# Redesigning a minibinder against a VOC domain-containing protein

Target, a VOC domain-containing protein: MSKPLTIVKSLDHLVLTCASVPATISWYSRHLGMKAETFTPPSDPTIQRHALRFGTQKINLHQKGKEFEPKAKTALPGTADVCFLVEEQSKLEDIAQGFQKEGVEVLEGAKVVSRTGAHGQLRSIYVRDPDGNLVELSQYVD

Starting binder: MQRLSDAVLEDALDILEPMKMEALRMMKDGKGNGKAMKRAKGHMQTYKDKKADFAKAYPDEVARYRRMKAAQ

Predicted starting complex, target first:
Amino acid sequence: MSKPLTIVKSLDHLVLTCASVPATISWYSRHLGMKAETFTPPSDPTIQRHALRFGTQKINLHQKGKEFEPKAKTALPGTADVCFLVEEQSKLEDIAQGFQKEGVEVLEGAKVVSRTGAHGQLRSIYVRDPDGNLVELSQYVD
Amino acid sequence: MQRLSDAVLEDALDILEPMKMEALRMMKDGKGNGKAMKRAKGHMQTYKDKKADFAKAYPDEVARYRRMKAAQ
Repeated sequence: MSKPLTIVKSLDHLVLTCASVPATISWYSRHLGMKAETFTPPSDPTIQRHALRFGTQKINLHQKGKEFEPKAKTALPGTADVCFLVEEQSKLEDIAQGFQKEGVEVLEGAKVVSRTGAHGQLRSIYVRDPDGNLVELSQYVD
Repeated sequence: MQRLSDAVLEDALDILEPMKMEALRMMKDGKGNGKAMKRAKGHMQTYKDKKADFAKAYPDEVARYRRMKAAQ
């Protein structure tokens, strides 16, 4: 039996393609407490790159039509489906109400639903971000 | 595109203003230095592009914001 070429250690980051990078930064920073990072790569000081940092991870942000190469074959706004774990002291019902007050639809009938995560059962709510990406906000049961 | 709340819309516009001001500062500081001026102009162009990208993605939100400010 052949061995795999390598063993993946962890997921370091992912990329979102945004219709408007400022709109995405504002939404994630305001609602989910992610921290915006902006930097200029040494190779081209006329370019600004953007990321959202949270926990030990980050999400790199690409402007639609100005993505950095190489990129995903279908790098478009609204193509992502991501699950974020929220802090244990968070109350999913309160988060859902907060979104509703801002006119953001909470999917699945605005209910906290049960899902299977990587380590067991999750309680989850679903919303869409500014690009229509599916965002699941979850806590493990127990 | 999802509708942006007034709070998110305001926060997004607040991101753009500091970008403009930083680019203007870089232009002043880079006066007489070709490499510094090229970098500063690149930052100004980045601001202009992001402003245009936002308006293209959220024309209704920009119009709504302008009406809100005009009514104050």

All structures and binding effects here are model predictions, and experiments might show otherwise.

## Round 1

Q: What do A7M and Y58L together do to the starting binder, the first parent?

A: They are predicted to weaken binding greatly, so the parent stays. In the parent, A7 touches target R30, while Y58 lies against target S20 and A23 and hydrogen-bonds to the P130 backbone. The variant cannot be placed reliably, and neither replacement can be blamed alone.

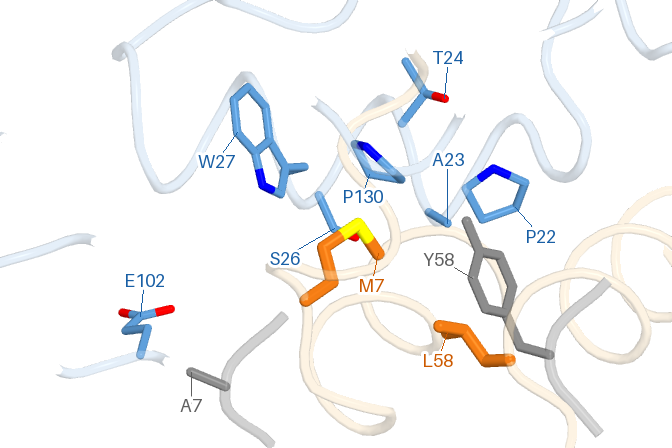
A7M and Y58L overlaid on the parent's pose near target A23, S26 and P130, with old side chains gray, new ones orange and target residues blue. Only one of the repeated predictions is pictured each time, with dashes for its possible hydrogen bonds; a bond that most other predictions lack is treated as absent in the text.

## Round 2

Q: What happens with A7G, in the binder's first helix?

A: Predicted affinity is about the same, and the parent stays. Without alanine's methyl group, the residue only grazes target S26 and R30, suggesting that its packing against R30 contributes little.

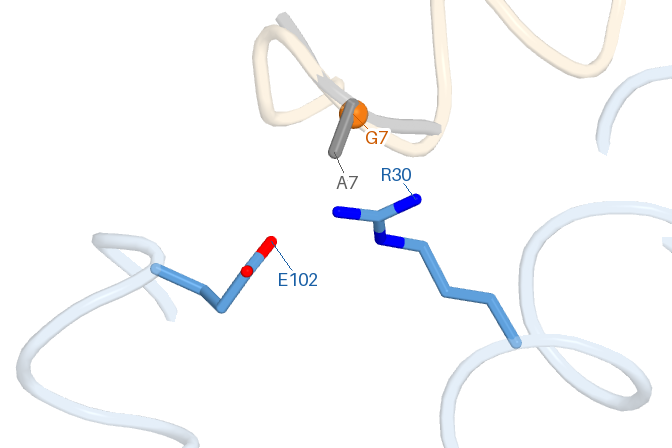
A7G beside target R30 and E102.

## Round 3

Q: How does Q2F, in the binder's opening loop, fare?

A: It is predicted to be harmful and is dropped. Phenylalanine keeps the backbone hydrogen bond to target P130 and still touches R128, but trades D129 for G132. Binder M1 loses target D131, while binder L4 gains target A23. Polar glutamine may suit this charged patch better.

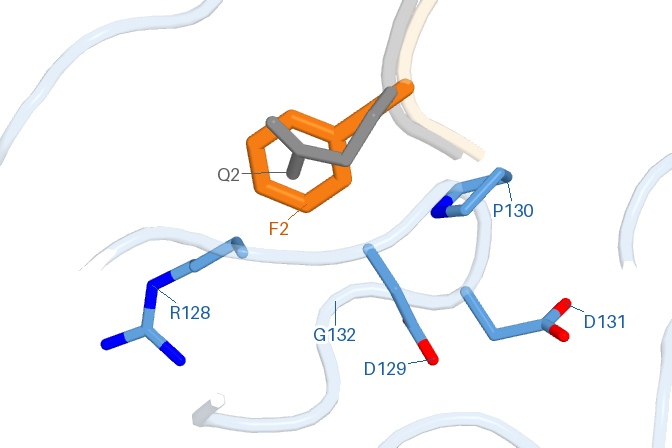
Q2F with target R128, D129, P130, D131 and G132.

## Round 4

Q: What follows from combining M1F and L4F in that loop?

A: The variant is expected to be a weaker binder and is set aside. Binder residue 4 still touches target P130, but residue 1 moves from target A19 and D131 to V104 and E105. Binder Q2 switches its backbone hydrogen bond from target P130 to G103, so the pair seems to displace the loop.

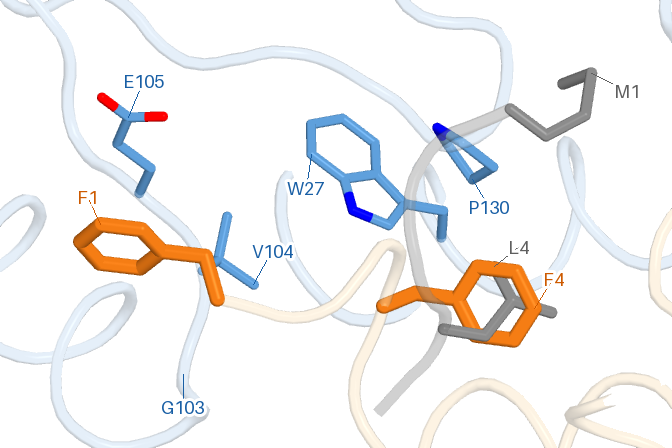
M1F and L4F near target G103, V104, E105 and P130, with the parent overlaid on the new pose.

## Round 5

Q: What if M1F is paired with H43N, in the binder's second helix?

A: Predicted affinity is far lower, and neither is kept. Binder F1 touches target A19 but not D131. Binder H43 hydrogen-bonds to target Q48, which the shorter asparagine hardly reaches. That loss may matter, though the two effects cannot be separated.

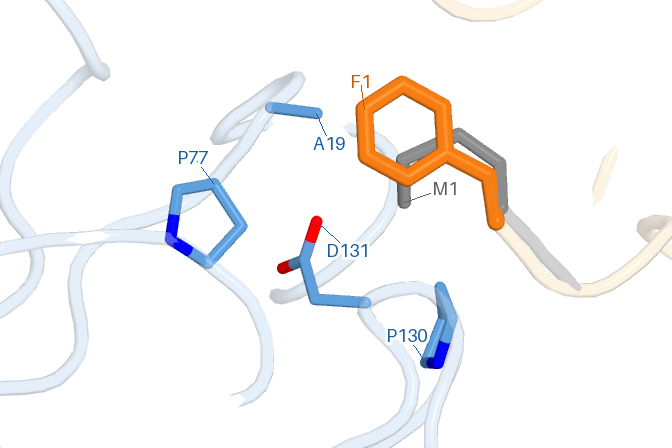
M1F with target A19, P77, P130 and D131.

## Round 6

Q: How do D49N and D53N, both in the second helix, affect binding?

A: This variant is predicted to bind much more weakly and is discarded. In the parent, D53 touches target Q63 and forms a salt bridge with target K66, which binder D49 only brushes. Removing both negative charges near this lysine is a plausible cause, but there is no dependable model of the new complex.

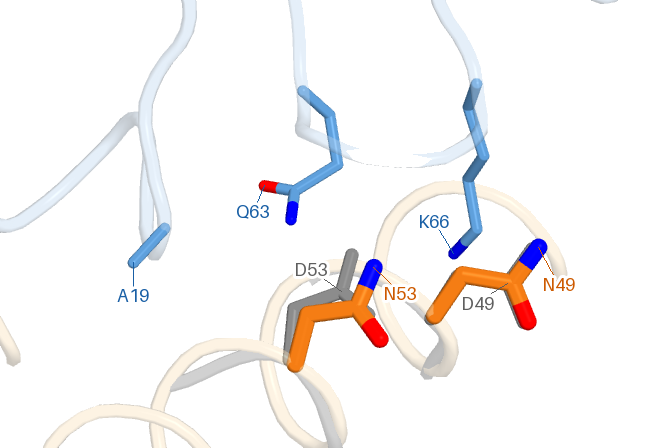
D49N and D53N overlaid on the parent's pose near target A19, Q63 and K66.

## Round 7

Q: What does D53E do?

A: It is predicted to be harmless but no real gain, so the parent stays. Glutamate preserves the contact with target Q63 and the salt bridge to K66, and binder D49 now pairs with that lysine too. Side-chain length appears forgiving here when the charge remains.

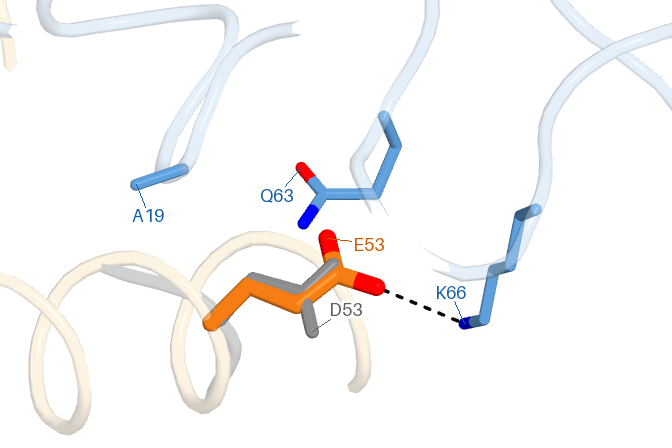
D53E with target A19, Q63 and K66.

## Round 8

Q: What is the effect of A57S, at the end of the second helix?

A: It is predicted to weaken binding, so alanine stays. Alanine rests on target A19, whereas serine makes only faint contact with A19 and S20. Binder Y58 loses its hydrogen bond to target P130, although binder D53 gains one to target Q63. A hydroxyl probably fits this small nonpolar contact poorly.

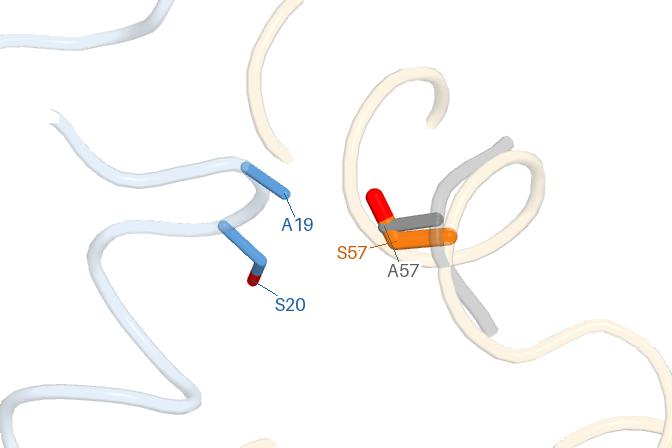
A57S beside target A19 and S20.

## Round 9

Q: How does the binder respond to F54Y, one helical turn earlier?

A: It is expected to be a much weaker binder, and the parent stays. Binder F54 sits against target S20 and A23. There may be no room for an added hydroxyl, but the variant has no reliable placement to confirm this.

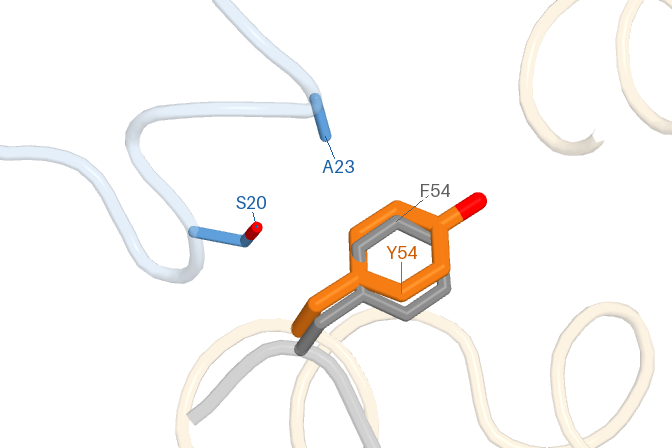
F54Y overlaid on the parent's pose beside target S20 and A23.

## Round 10

Q: What comes of D49E?

A: Predicted affinity hardly moves, and the replacement is not kept. The longer glutamate turns a marginal contact with target K66 into a salt bridge. This may add little because binder D53 already pairs with that lysine.

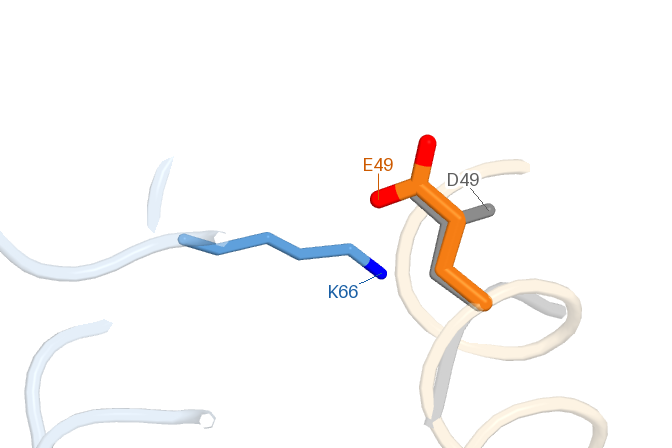
D49E beside target K66.

## Round 11

Q: What does I15N do in the first helix?

A: The variant is predicted to bind about as tightly, and the parent stays. Isoleucine's packing against target P22 and I25 disappears. Binder D11 also exchanges its salt bridge with target R30 for a hydrogen bond and packing with S26. Either these compensate, or the lost contacts may matter little.

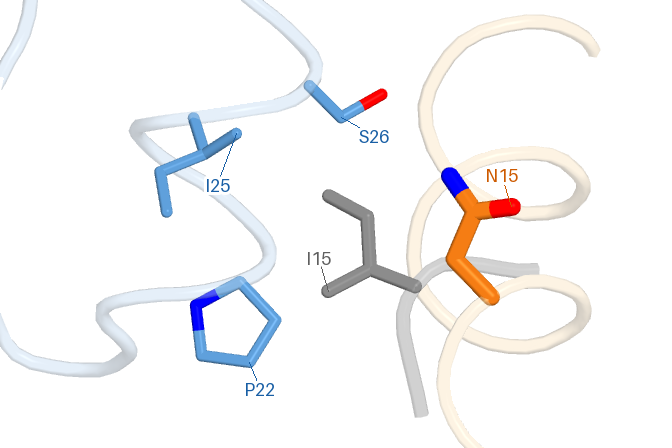
I15N with target P22, I25 and S26.

## Round 12

Q: How does K50L, in the second helix, fare?

A: It is predicted to strengthen binding, and the variant becomes the parent. Lysine touches and hydrogen-bonds to target H50, whereas leucine settles against target V21 and P22. Covering this nonpolar patch is probably worth more than the polar bond. Elsewhere, binder L4, K38 and D49 gain contacts with target A23, T46 and K66 respectively, while binder M1 loses target D131.

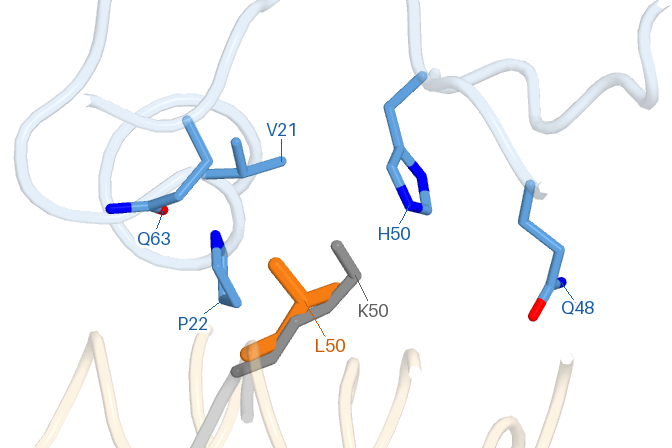
K50L with target V21, P22, Q48, H50 and Q63.

## Round 13

Q: What happens when M1L and R39I are added to this parent?

A: Together they are predicted to be helpful, and both are carried forward. Their partners do not change: binder residue 1 touches target A19, and residue 39, in the second helix, touches target P45. The contacts just gained by binder L4 and K38 disappear. Branched hydrophobic side chains may suit these nonpolar partners, but the contacts do not explain the gain, and neither replacement can take sole credit.

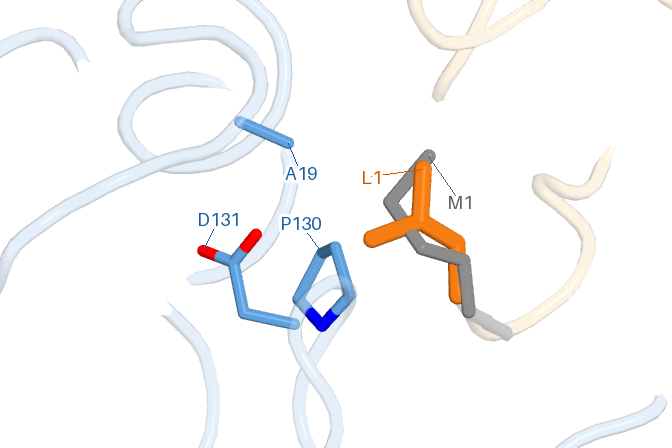
M1L with target A19, P130 and D131.

## Round 14

Q: What does A7G do in the updated parent?

A: Again it is predicted to be harmless without helping, so alanine stays. As before, packing against target R30 fades to glancing contact with S26 and R30.

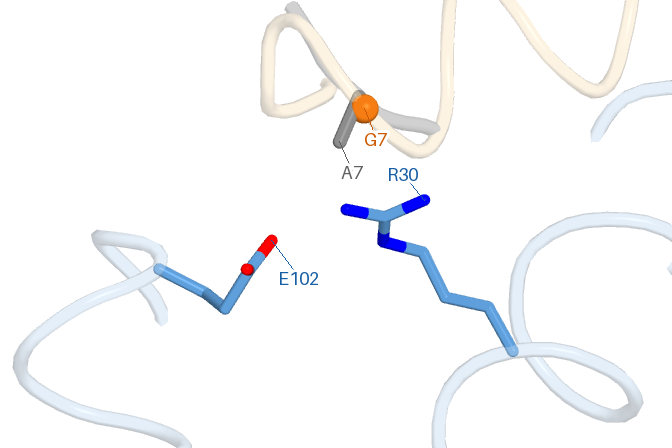
A7G near target R30 and E102.

## Round 15

Q: What is the effect of R25K, in the binder's first helix?

A: Predicted affinity is essentially unchanged, and the parent stays. Neither side chain makes lasting contact with the target, and the positive charge is conserved, which probably explains the result.

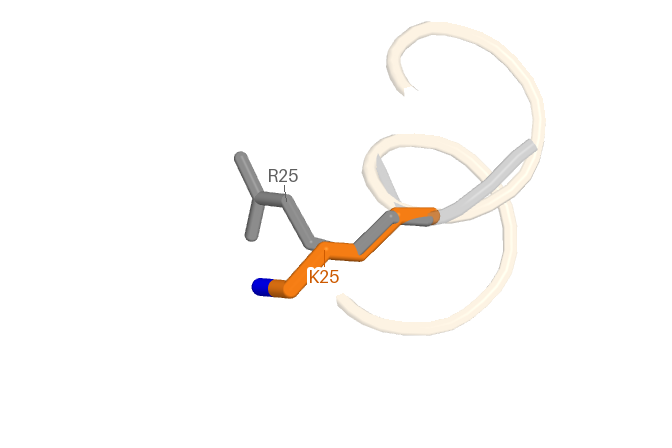
R25K, with no target residue close enough to draw.

## Round 16

Q: How does K48L, in the binder's second helix, fare?

A: It is expected to be an equally strong binder and is not adopted. The chemical change matches K50L, but here neither lysine nor leucine steadily engages the target. Added hydrophobicity seems to need a partner surface to be useful.

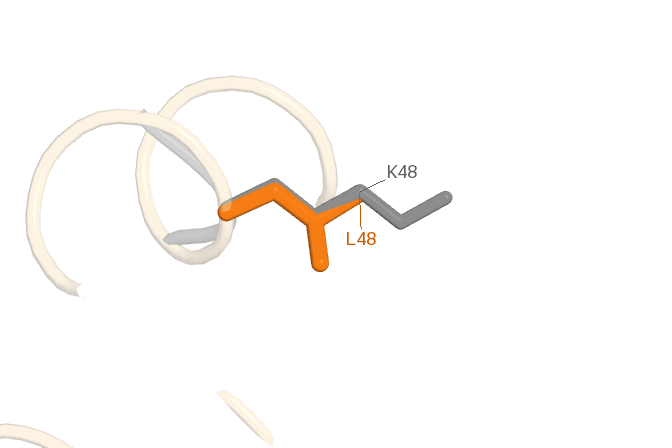
K48L, with no target residue close enough to draw.

## Round 17

Q: What does H43Q do?

A: The variant is predicted to bind more weakly, so histidine stays. In this parent, H43 hydrogen-bonds to the backbone of target P45 and lies against target T46 and Q48. Glutamine keeps only the Q48 contact. New contacts from binder K38 to target T46 and from binder T46 to target Q48 apparently do not make up for the ring's fit against this loop.

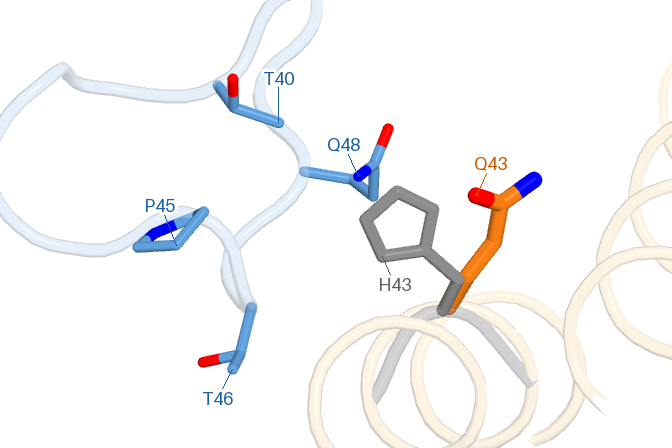
H43Q with target T40, P45, T46 and Q48.

## The resulting design

The best design carries M1L, R39I and K50L, and is predicted to bind far more tightly than the starting binder, with a confidently modelled interface.

Final binder: LQRLSDAVLEDALDILEPMKMEALRMMKDGKGNGKAMKIAKGHMQTYKDLKADFAKAYPDEVARYRRMKAAQ

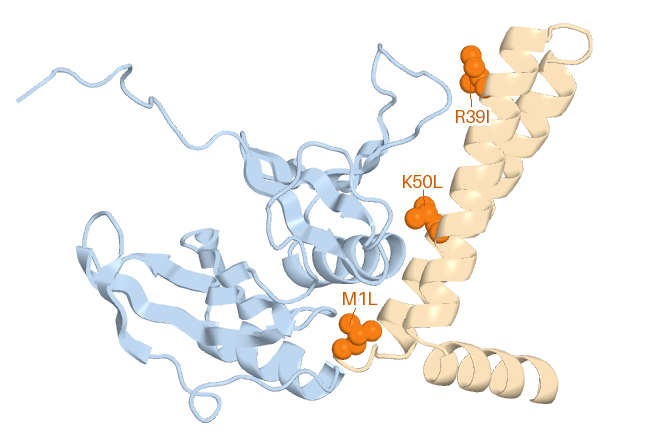
The whole final complex, with the target pale blue, the binder pale orange and the side chains changed by M1L, R39I and K50L as orange spheres.

## What this target wants

The predictions favor nonpolar packing along target A19 to A23: leucine at binder position 50, phenylalanine at 54 and alanine at 57, with binder Y58 alongside. They also favor binder L1 and I39, tested only together, against target A19 and P45.

Around that patch, they favor binder Q2 near target R128 and P130, binder H43 against the target loop from P45 to Q48, and aspartate or glutamate at binder position 53, facing target K66. Binder positions 7, 15, 25 and 48 tolerate the single replacements tried, as does 49, without predicted gain.

The predictions argue against adding a hydroxyl at binder position 54 or 57, replacing binder H43 with an amide, or neutralizing binder D49 and D53 together. They also disfavor the A7M and Y58L pair, and every tested variant with phenylalanine in the binder's opening loop.